# A helical minibinder against a DUF4402 protein

A tryptophan sits among the strands of this site, with a tyrosine, several aliphatic side chains and a set of polar residues around it. The target is a DUF4402 domain-containing protein from Flavobacteriaceae, and the binder is a helical minibinder of 67 residues. All structures and outcomes here are computed predictions rather than measurements.

Target sequence: MRHLPKLTIILVLMIYSGRLQAQASQVYFTLESTNVSFSGQSLNIASAIVLQGSGLRWTQENDGTVNITDFQVTGTSGEWDQASFMGALTHTIAMDGDHLGTFVLEGTTNGVTAILSVDVDGAVAHYTFSINSINFQQ

Starting binder: EEGFRVRSLEDLLERLRRARDAIPPDDQDARAAQAMIEAGEQMTEEQFRKYPELAFFLRVIAERHGQ

A model of the two together, with the target as the first chain:
Amino acid sequence: MRHLPKLTIILVLMIYSGRLQAQASQVYFTLESTNVSFSGQSLNIASAIVLQGSGLRWTQENDGTVNITDFQVTGTSGEWDQASFMGALTHTIAMDGDHLGTFVLEGTTNGVTAILSVDVDGAVAHYTFSINSINFQQ
Amino acid sequence: EEGFRVRSLEDLLERLRRARDAIPPDDQDARAAQAMIEAGEQMTEEQFRKYPELAFFLRVIAERHGQ
């Protein structure tokens, strides 16, 4: 199993993360939220959102029942400052090779939010998460 | 294309409407249920089939409230 370029890129980004804006394309993170909003209404359903390599996994959990949705990240743009949890990263996402939408992570003085936007045949759903735990994995 | 998925969306919406009616009006789940009913009513079964997370949300709310 050979993934040398990914390991090298992760290591370089870690060296610079405390001095510079977070690099957009090589971030590995785990995000946790206790709710998800749809059409302006909040549901108390726990989510974990994990970016590892090019895989973005959304795990939903309620009372022992689990649902997993996997997306492929096809591009990342923006800047993130890990020391302050501020900035914005936009990920373009796909499923089975087909473009599906975006996953956006935003940090401001008001907190950290994520927005998952999924467009299927013109029907667009927006899922907004108030992020209460951010853990970057090395 | 019509099939079991058409019946599935209609079944979940009916369950969600019953759940909404059983939820106290001040409960956040009542507003969430209503928003999801409105979203599902605007979808075809084909579109709904491509949002498995919506089926999960609908099921959770319905089951939380005895439906």

In the starting model, which serves as the first working design, binder helix 2 lies along target Phe38, Gln41, Ser42 and Leu43. Helix 3 and the following loop cover target Val118, Val120 and Tyr127, while helix 4 sets the binder's Phe57 against the target's Trp58.

## Polar contacts and the central loop

As for Arg31 to Glu in helix 2 with Phe56 to Leu in helix 4, the binder is predicted to end up binding worse. Arg31 hydrogen-bonds to target Gln41, and Phe56 rests on target Gln60, Thr65 and Asn67. The variant has no reliable placement, so the effects of reversing the charge and removing the ring remain unclear. The working design stays.

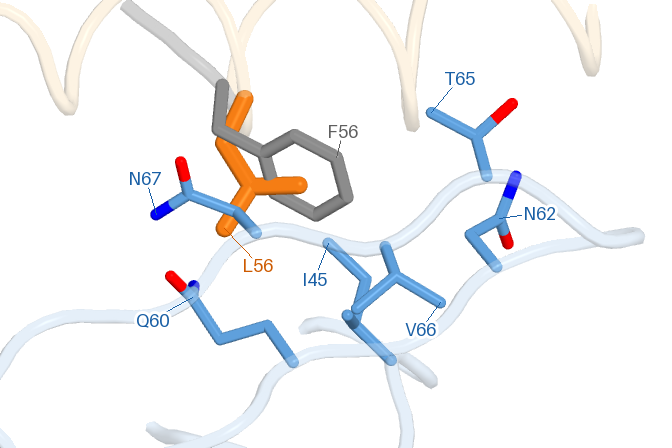
Phe56 to Leu, laid onto the earlier pose, with the old side chain gray, the new one orange and target residues including Gln60, Thr65 and Asn67 blue. Each close-up shows one of several predicted models, with close polar atoms joined by dashes; a bond that most other predictions lack is treated as absent in the text.

Carrying Gln47 to Glu in helix 3, the binder forms a weaker predicted interaction than the working design. Gln47 only grazes target Val120, Asp121 and Ala123. Glutamate might be repelled by Asp121, though the new pose is too uncertain to show this. Gln47 is kept.

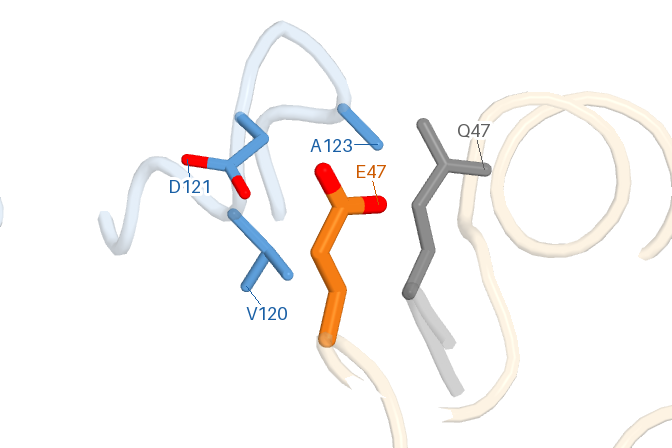
Gln47 to Glu beside target Val120, Asp121 and Ala123.

According to the structural model, Lys50 to Ile in helix 3 with Arg64 to Ser in helix 4 decreases binding. Lys50 forms a salt bridge with target Asp121, and Arg64 hydrogen-bonds to target Asn62 and the Asn44 backbone. No dependable pose emerges, but isoleucine lacks the charge and serine probably lacks the reach. Both swaps are dropped.

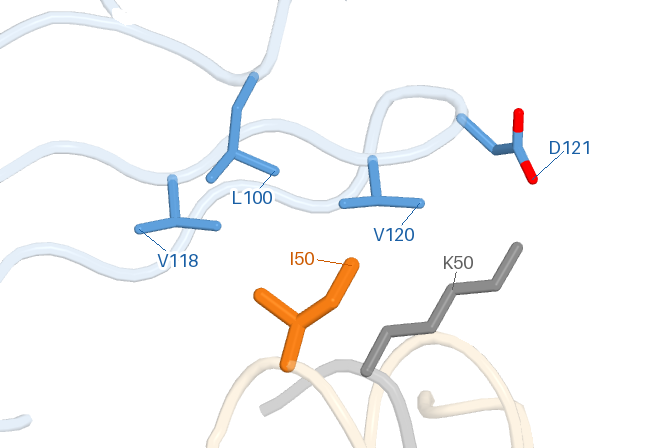
Lys50 to Ile near target Leu100, Val120 and Asp121.

With Glu53 to Asp in the loop before helix 4, the binder ends up with better predicted binding. The shorter acid stays against target Trp58 but trades its contacts with target Tyr127 for a hydrogen bond to target Asn67. That arrangement seems to outweigh losing binder Tyr51's bond to the target's Val120 backbone and binder Phe57's contact with target Gln60. Asp53 enters the working design.

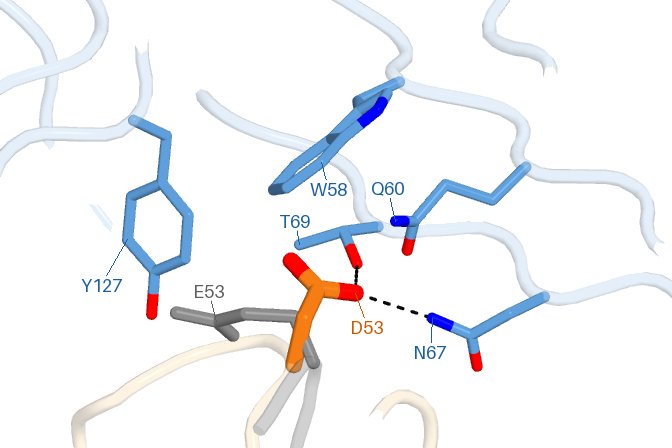
Glu53 to Asp among target Trp58, Asn67 and Tyr127.

## Helix 2 and the neighboring helices

Carrying Ala35 to Met in helix 2 and Arg64 to Tyr, the binder forms a far weaker modelled interaction than the working design. Ala35 sits against target Gln41, where methionine may be crowded, and tyrosine may not reproduce arginine's bonds to target Asn44 and Asn62. The model cannot place this variant with confidence, and it is set aside.

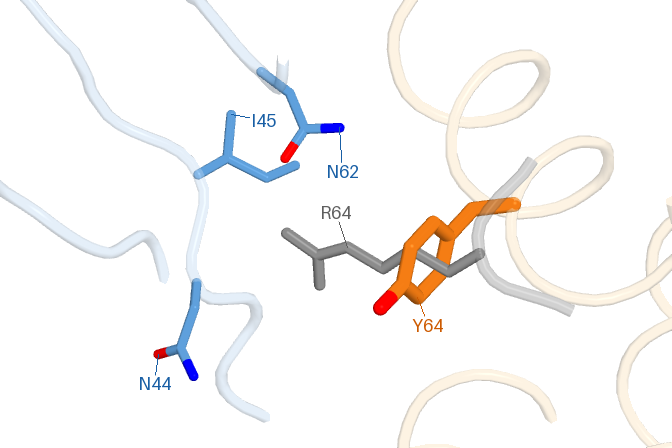
Arg64 to Tyr, laid onto the earlier pose, by target Asn44, Ile45 and Asn62.

The model predicts that Gln28 to Pro in helix 2 with Phe56 to Leu sharply decreases binding. Gln28 hydrogen-bonds to the backbone of target Ser42. Proline has no polar side chain and can distort a helix, while leucine again removes the ring over target Gln60. Either could matter, and the new contacts are unresolved. Neither swap is kept.

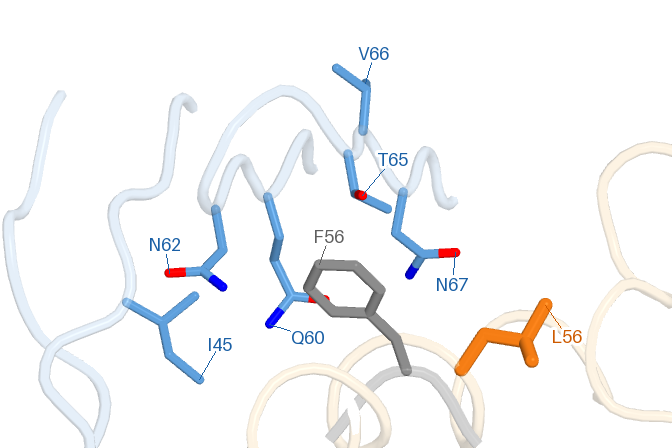
Phe56 to Leu facing target Gln60, Thr65 and Asn67.

As for Gln28 to Phe alone, the binder is expected to bind far worse. No trustworthy pose results, but a bulky nonpolar ring plausibly suits the spot beside target Ser42 less than an amide that can bond to its backbone. Gln28 stays.

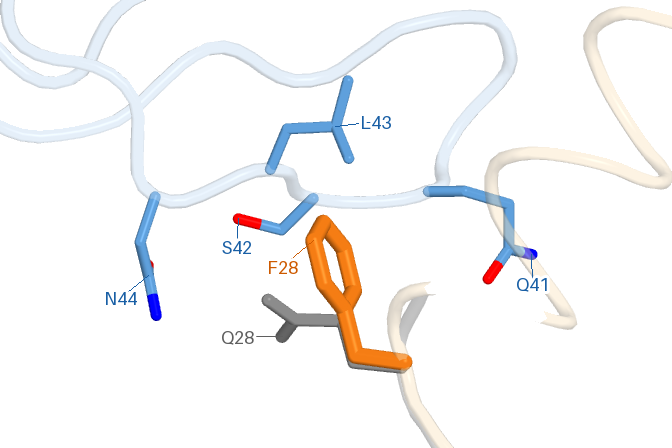
Gln28 to Phe, laid onto the earlier pose, near target Gln41, Ser42 and Asn44.

With Gln28 to Arg and Asp53 to Glu, the binder's computed interaction is much weaker than the working design's. The pair replaces the amide at target Ser42 and undoes the shortening that brought a bond to target Asn67. The earlier comparison suggests glutamate contributes, but the pose is uncertain and arginine's share is unknown. Both are discarded.

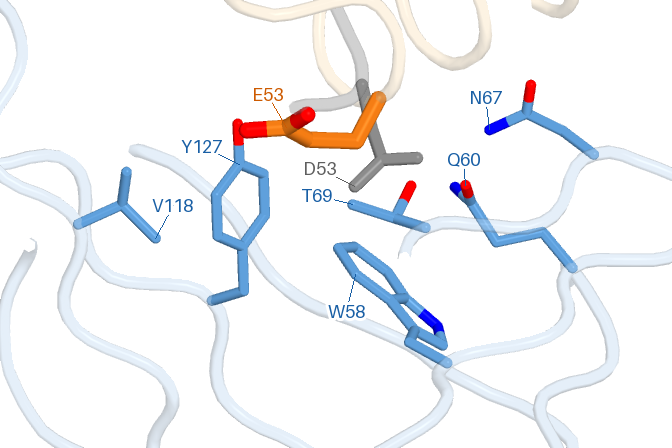
Asp53 to Glu among target Trp58, Asn67 and Tyr127.

According to the model, Gln47 to Val with Phe56 to Ser greatly decreases binding. In the current working design, Gln47 bonds to the backbone of target Val120, which valine's side chain cannot do. Serine probably leaves much of target Gln60, Thr65 and Asn67 uncovered. The variant finds no clear position and is not carried forward.

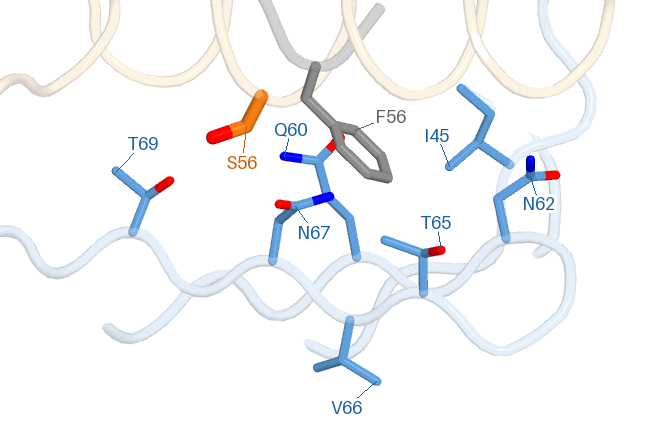
Phe56 to Ser opposite target Gln60, Thr65 and Asn67.

With Ala32 to Ser in helix 2, the binder ends up binding worse in the prediction. Alanine's methyl group touches target Leu43. The serine's contacts cannot be read reliably, but a hydroxyl may be costly to bury against a leucine. Ala32 remains.

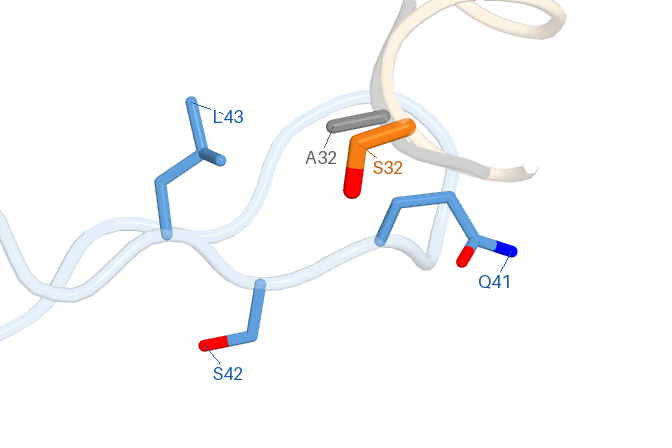
Ala32 to Ser beside target Gln41, Ser42 and Leu43.

Carrying Gln28 to Ala and Gln47 to Leu, the binder forms a weaker predicted interaction than the working design. Ala28 makes no consistent contact, and Leu47 touches target Val120 without the backbone bond. The pose shifts, so binder Met36 meets target Gln41 and the backbone of binder Leu54 bonds to target Tyr127. Meanwhile binder Arg31, Ala32 and Lys50 lose their packing on target Gln41, Leu43 and Val120, respectively. The gains apparently fall short, and both glutamines stay.

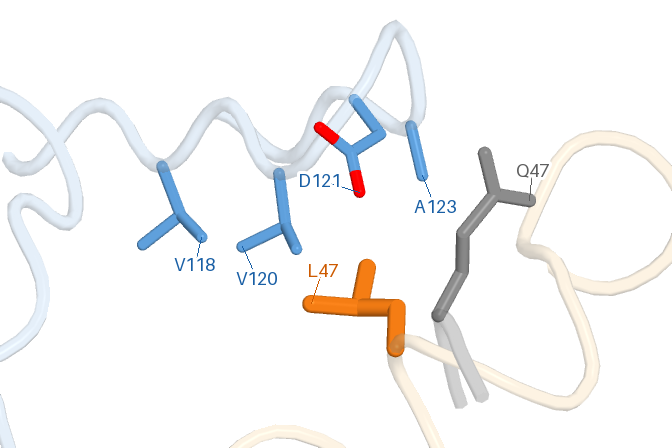
Gln47 to Leu near target Val120, Asp121 and Ala123.

In the structural model, Ala32 to Lys with Phe57 to Ile in helix 4 decreases binding. Phe57 nestles among target Val36, Leu43, Ile45, Trp58 and Tyr127. Isoleucine may underfill that space, and lysine would bring bulk and charge toward Leu43, but there is no firm pose to check either idea. The working design is unchanged.

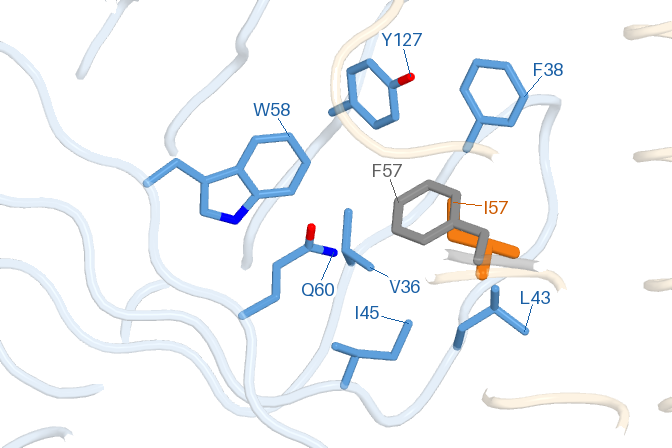
Phe57 to Ile among target Val36, Leu43, Ile45, Trp58 and Tyr127.

As for Ala32 to Gln with Arg64 to His, predicted binding ends up far worse. Glutamine may be too large or polar beside target Leu43, and histidine too short to span target Asn44 and Asn62. The variant's placement is doubtful, and neither swap is retained.

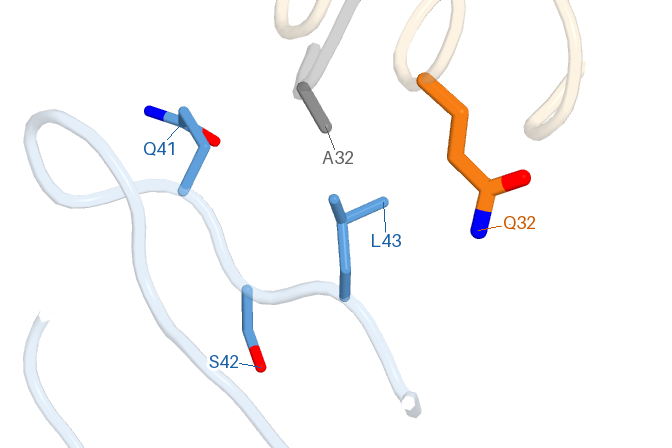
Ala32 to Gln, laid onto the earlier pose, beside target Gln41, Ser42 and Leu43.

## The target's Val120 patch and Gln41 strand

Carrying Lys50 to Arg and, in the adjoining loop, Tyr51 to Met, the binder forms a far stronger predicted interaction than the working design. Lys50 at this stage only leans on target Val120, whereas Arg50 also forms a salt bridge with target Asp121. Met51 gives up tyrosine's bonds to the backbone of target Ala123 and Val124, but adds Val120 to its packing on target Val118, Ala123 and Ala125. Charge pairing and a flexible nonpolar chain may both help, though their shares cannot be separated. Both join the working design.

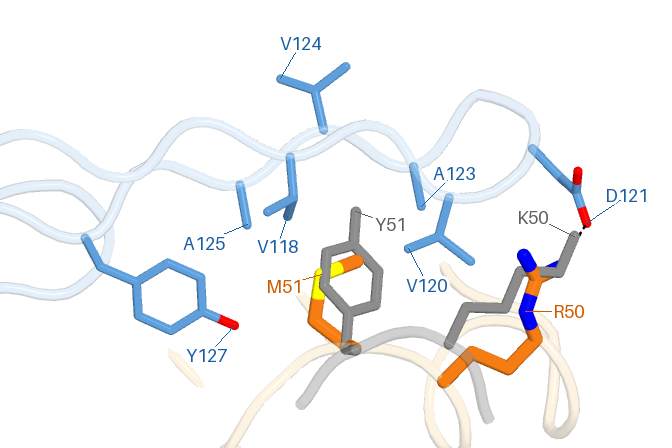
Tyr51 to Met and Lys50 to Arg by target Val118, Val120, Asp121 and Ala123.

According to the model, Ala35 to Leu strongly decreases binding. Leucine still touches target Gln41, but binder Gln28, Ala32 and Pro52 lose their packing against target Ser42, Leu43 and Tyr127, respectively. The larger side chain seems to prop helix 2 away from the strand. Ala35 stays.

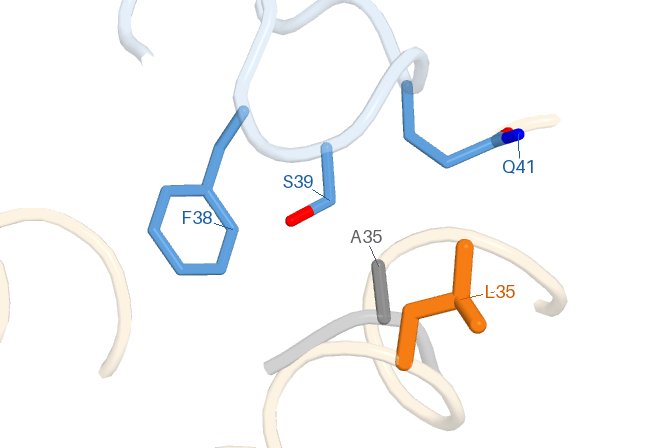
Ala35 to Leu beside target Phe38, Ser39 and Gln41.

With Gln47 to Val alone, the binder is predicted to end up binding worse. Valine still touches target Val120 but loses the contact with target Ala123 and the hydrogen bonds to the Val120 and Asp121 backbone. This target turn appears to favor a long, neutral hydrogen-bonding partner, so Gln47 is retained.

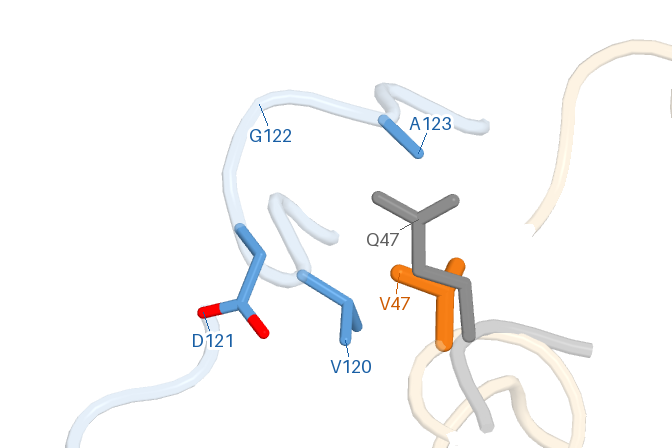
Gln47 to Val at target Val120, Asp121, Gly122 and Ala123.

Carrying Met51 to Arg, the binder forms a much weaker computed interaction than the working design. Of the target's nonpolar patch, arginine keeps only Val120. Binder Arg51 and Asp53 gain hydrogen bonds to target Tyr127, but binder Pro52 loses its backbone bond there and its contact with target Val118. Binder Gln47 also loses its bond to the Val120 backbone. A charge seems poorly suited to this patch, and Met51 stays.

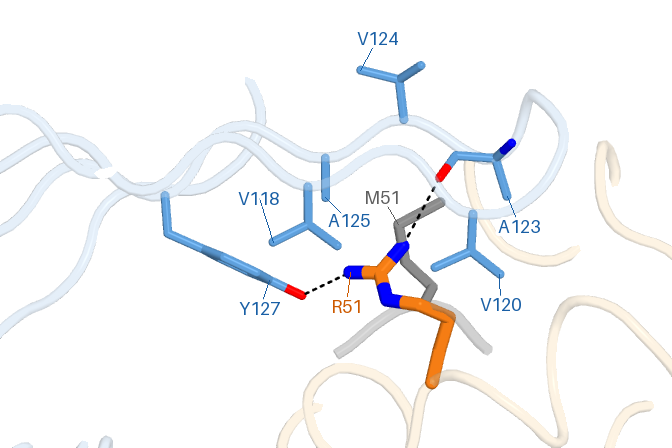
Met51 to Arg over target Val118, Val120, Ala125 and Tyr127.

## The target's strands around Asn62

According to the structural model, Gly40 to Ala in helix 2 with Phe56 to Tyr greatly increases binding. Tyr56 keeps the ring's contacts with target Gln60, Thr65 and Asn67, adds target Ile45, and hydrogen-bonds to the backbone of target Asn62 and Thr65. Binder Arg50 gains a bond to the target's His99 backbone, and binder Asp53 gains one to target Gln60. Position 40 makes no lasting target contact either way, though alanine may steady the helix. The hydroxyl is the more visible explanation, but neither swap is tested alone. Both are kept.

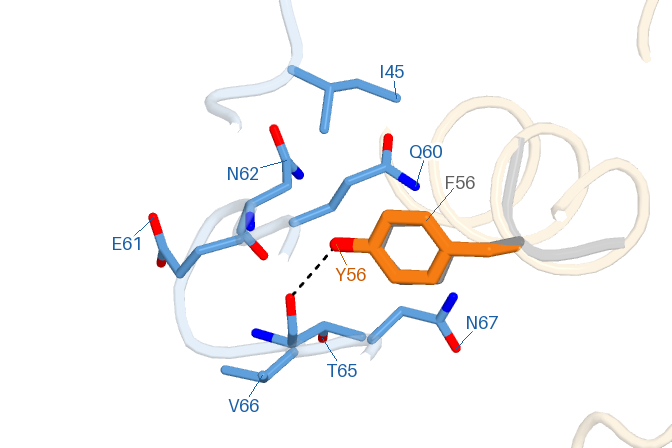
Phe56 to Tyr among target Ile45, Gln60, Asn62, Thr65 and Asn67.

## The whole interface

The best design overall carries Gly40 to Ala, Lys50 to Arg, Tyr51 to Met, Glu53 to Asp and Phe56 to Tyr. Its predicted binding is far better than the start's, and its interface is modelled with confidence.

Final binder: EEGFRVRSLEDLLERLRRARDAIPPDDQDARAAQAMIEAAEQMTEEQFRRMPDLAYFLRVIAERHGQ

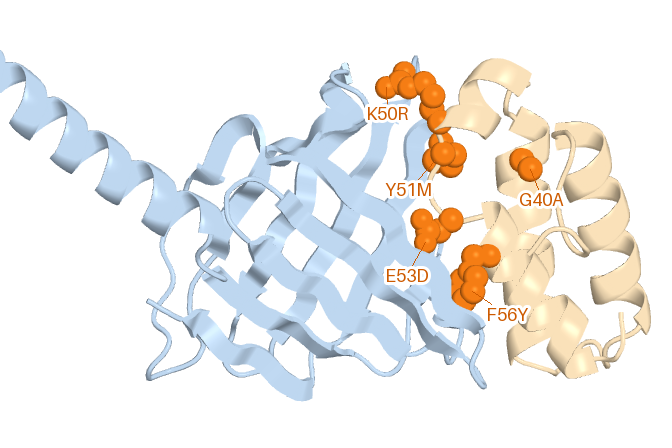
The final complex, with the target pale blue, the binder pale orange and side chains that differ from the start as orange spheres.

The predictions favor aromatic rings on binder helix 4, with Phe57 in the hydrophobic space beside target Trp58 and Tyr56 reaching the backbone of target Asn62 and Thr65. In the binder's loop, they favor the short acid Asp53 near target Asn67. They also favor flexible, nonpolar Met51 over target Val118 and Val120, paired with positive Arg50 at target Asp121.

Along binder helix 2, small alanines appear to suit positions 32 and 35, facing target Leu43 and Gln41. Long hydrogen-bonding side chains complete the interface at binder Gln28, Gln47 and Arg64. The evidence for binder positions 31, 40, 50, 56, 57 and 64 comes only from paired swaps and is less certain.

The changes to avoid, according to these predictions, are extra bulk at binder position 35, a polar group at 32, a large ring at 28, a positive charge at 51 and loss of the amide at 47, along with, more tentatively, removal of the rings at 56 and 57.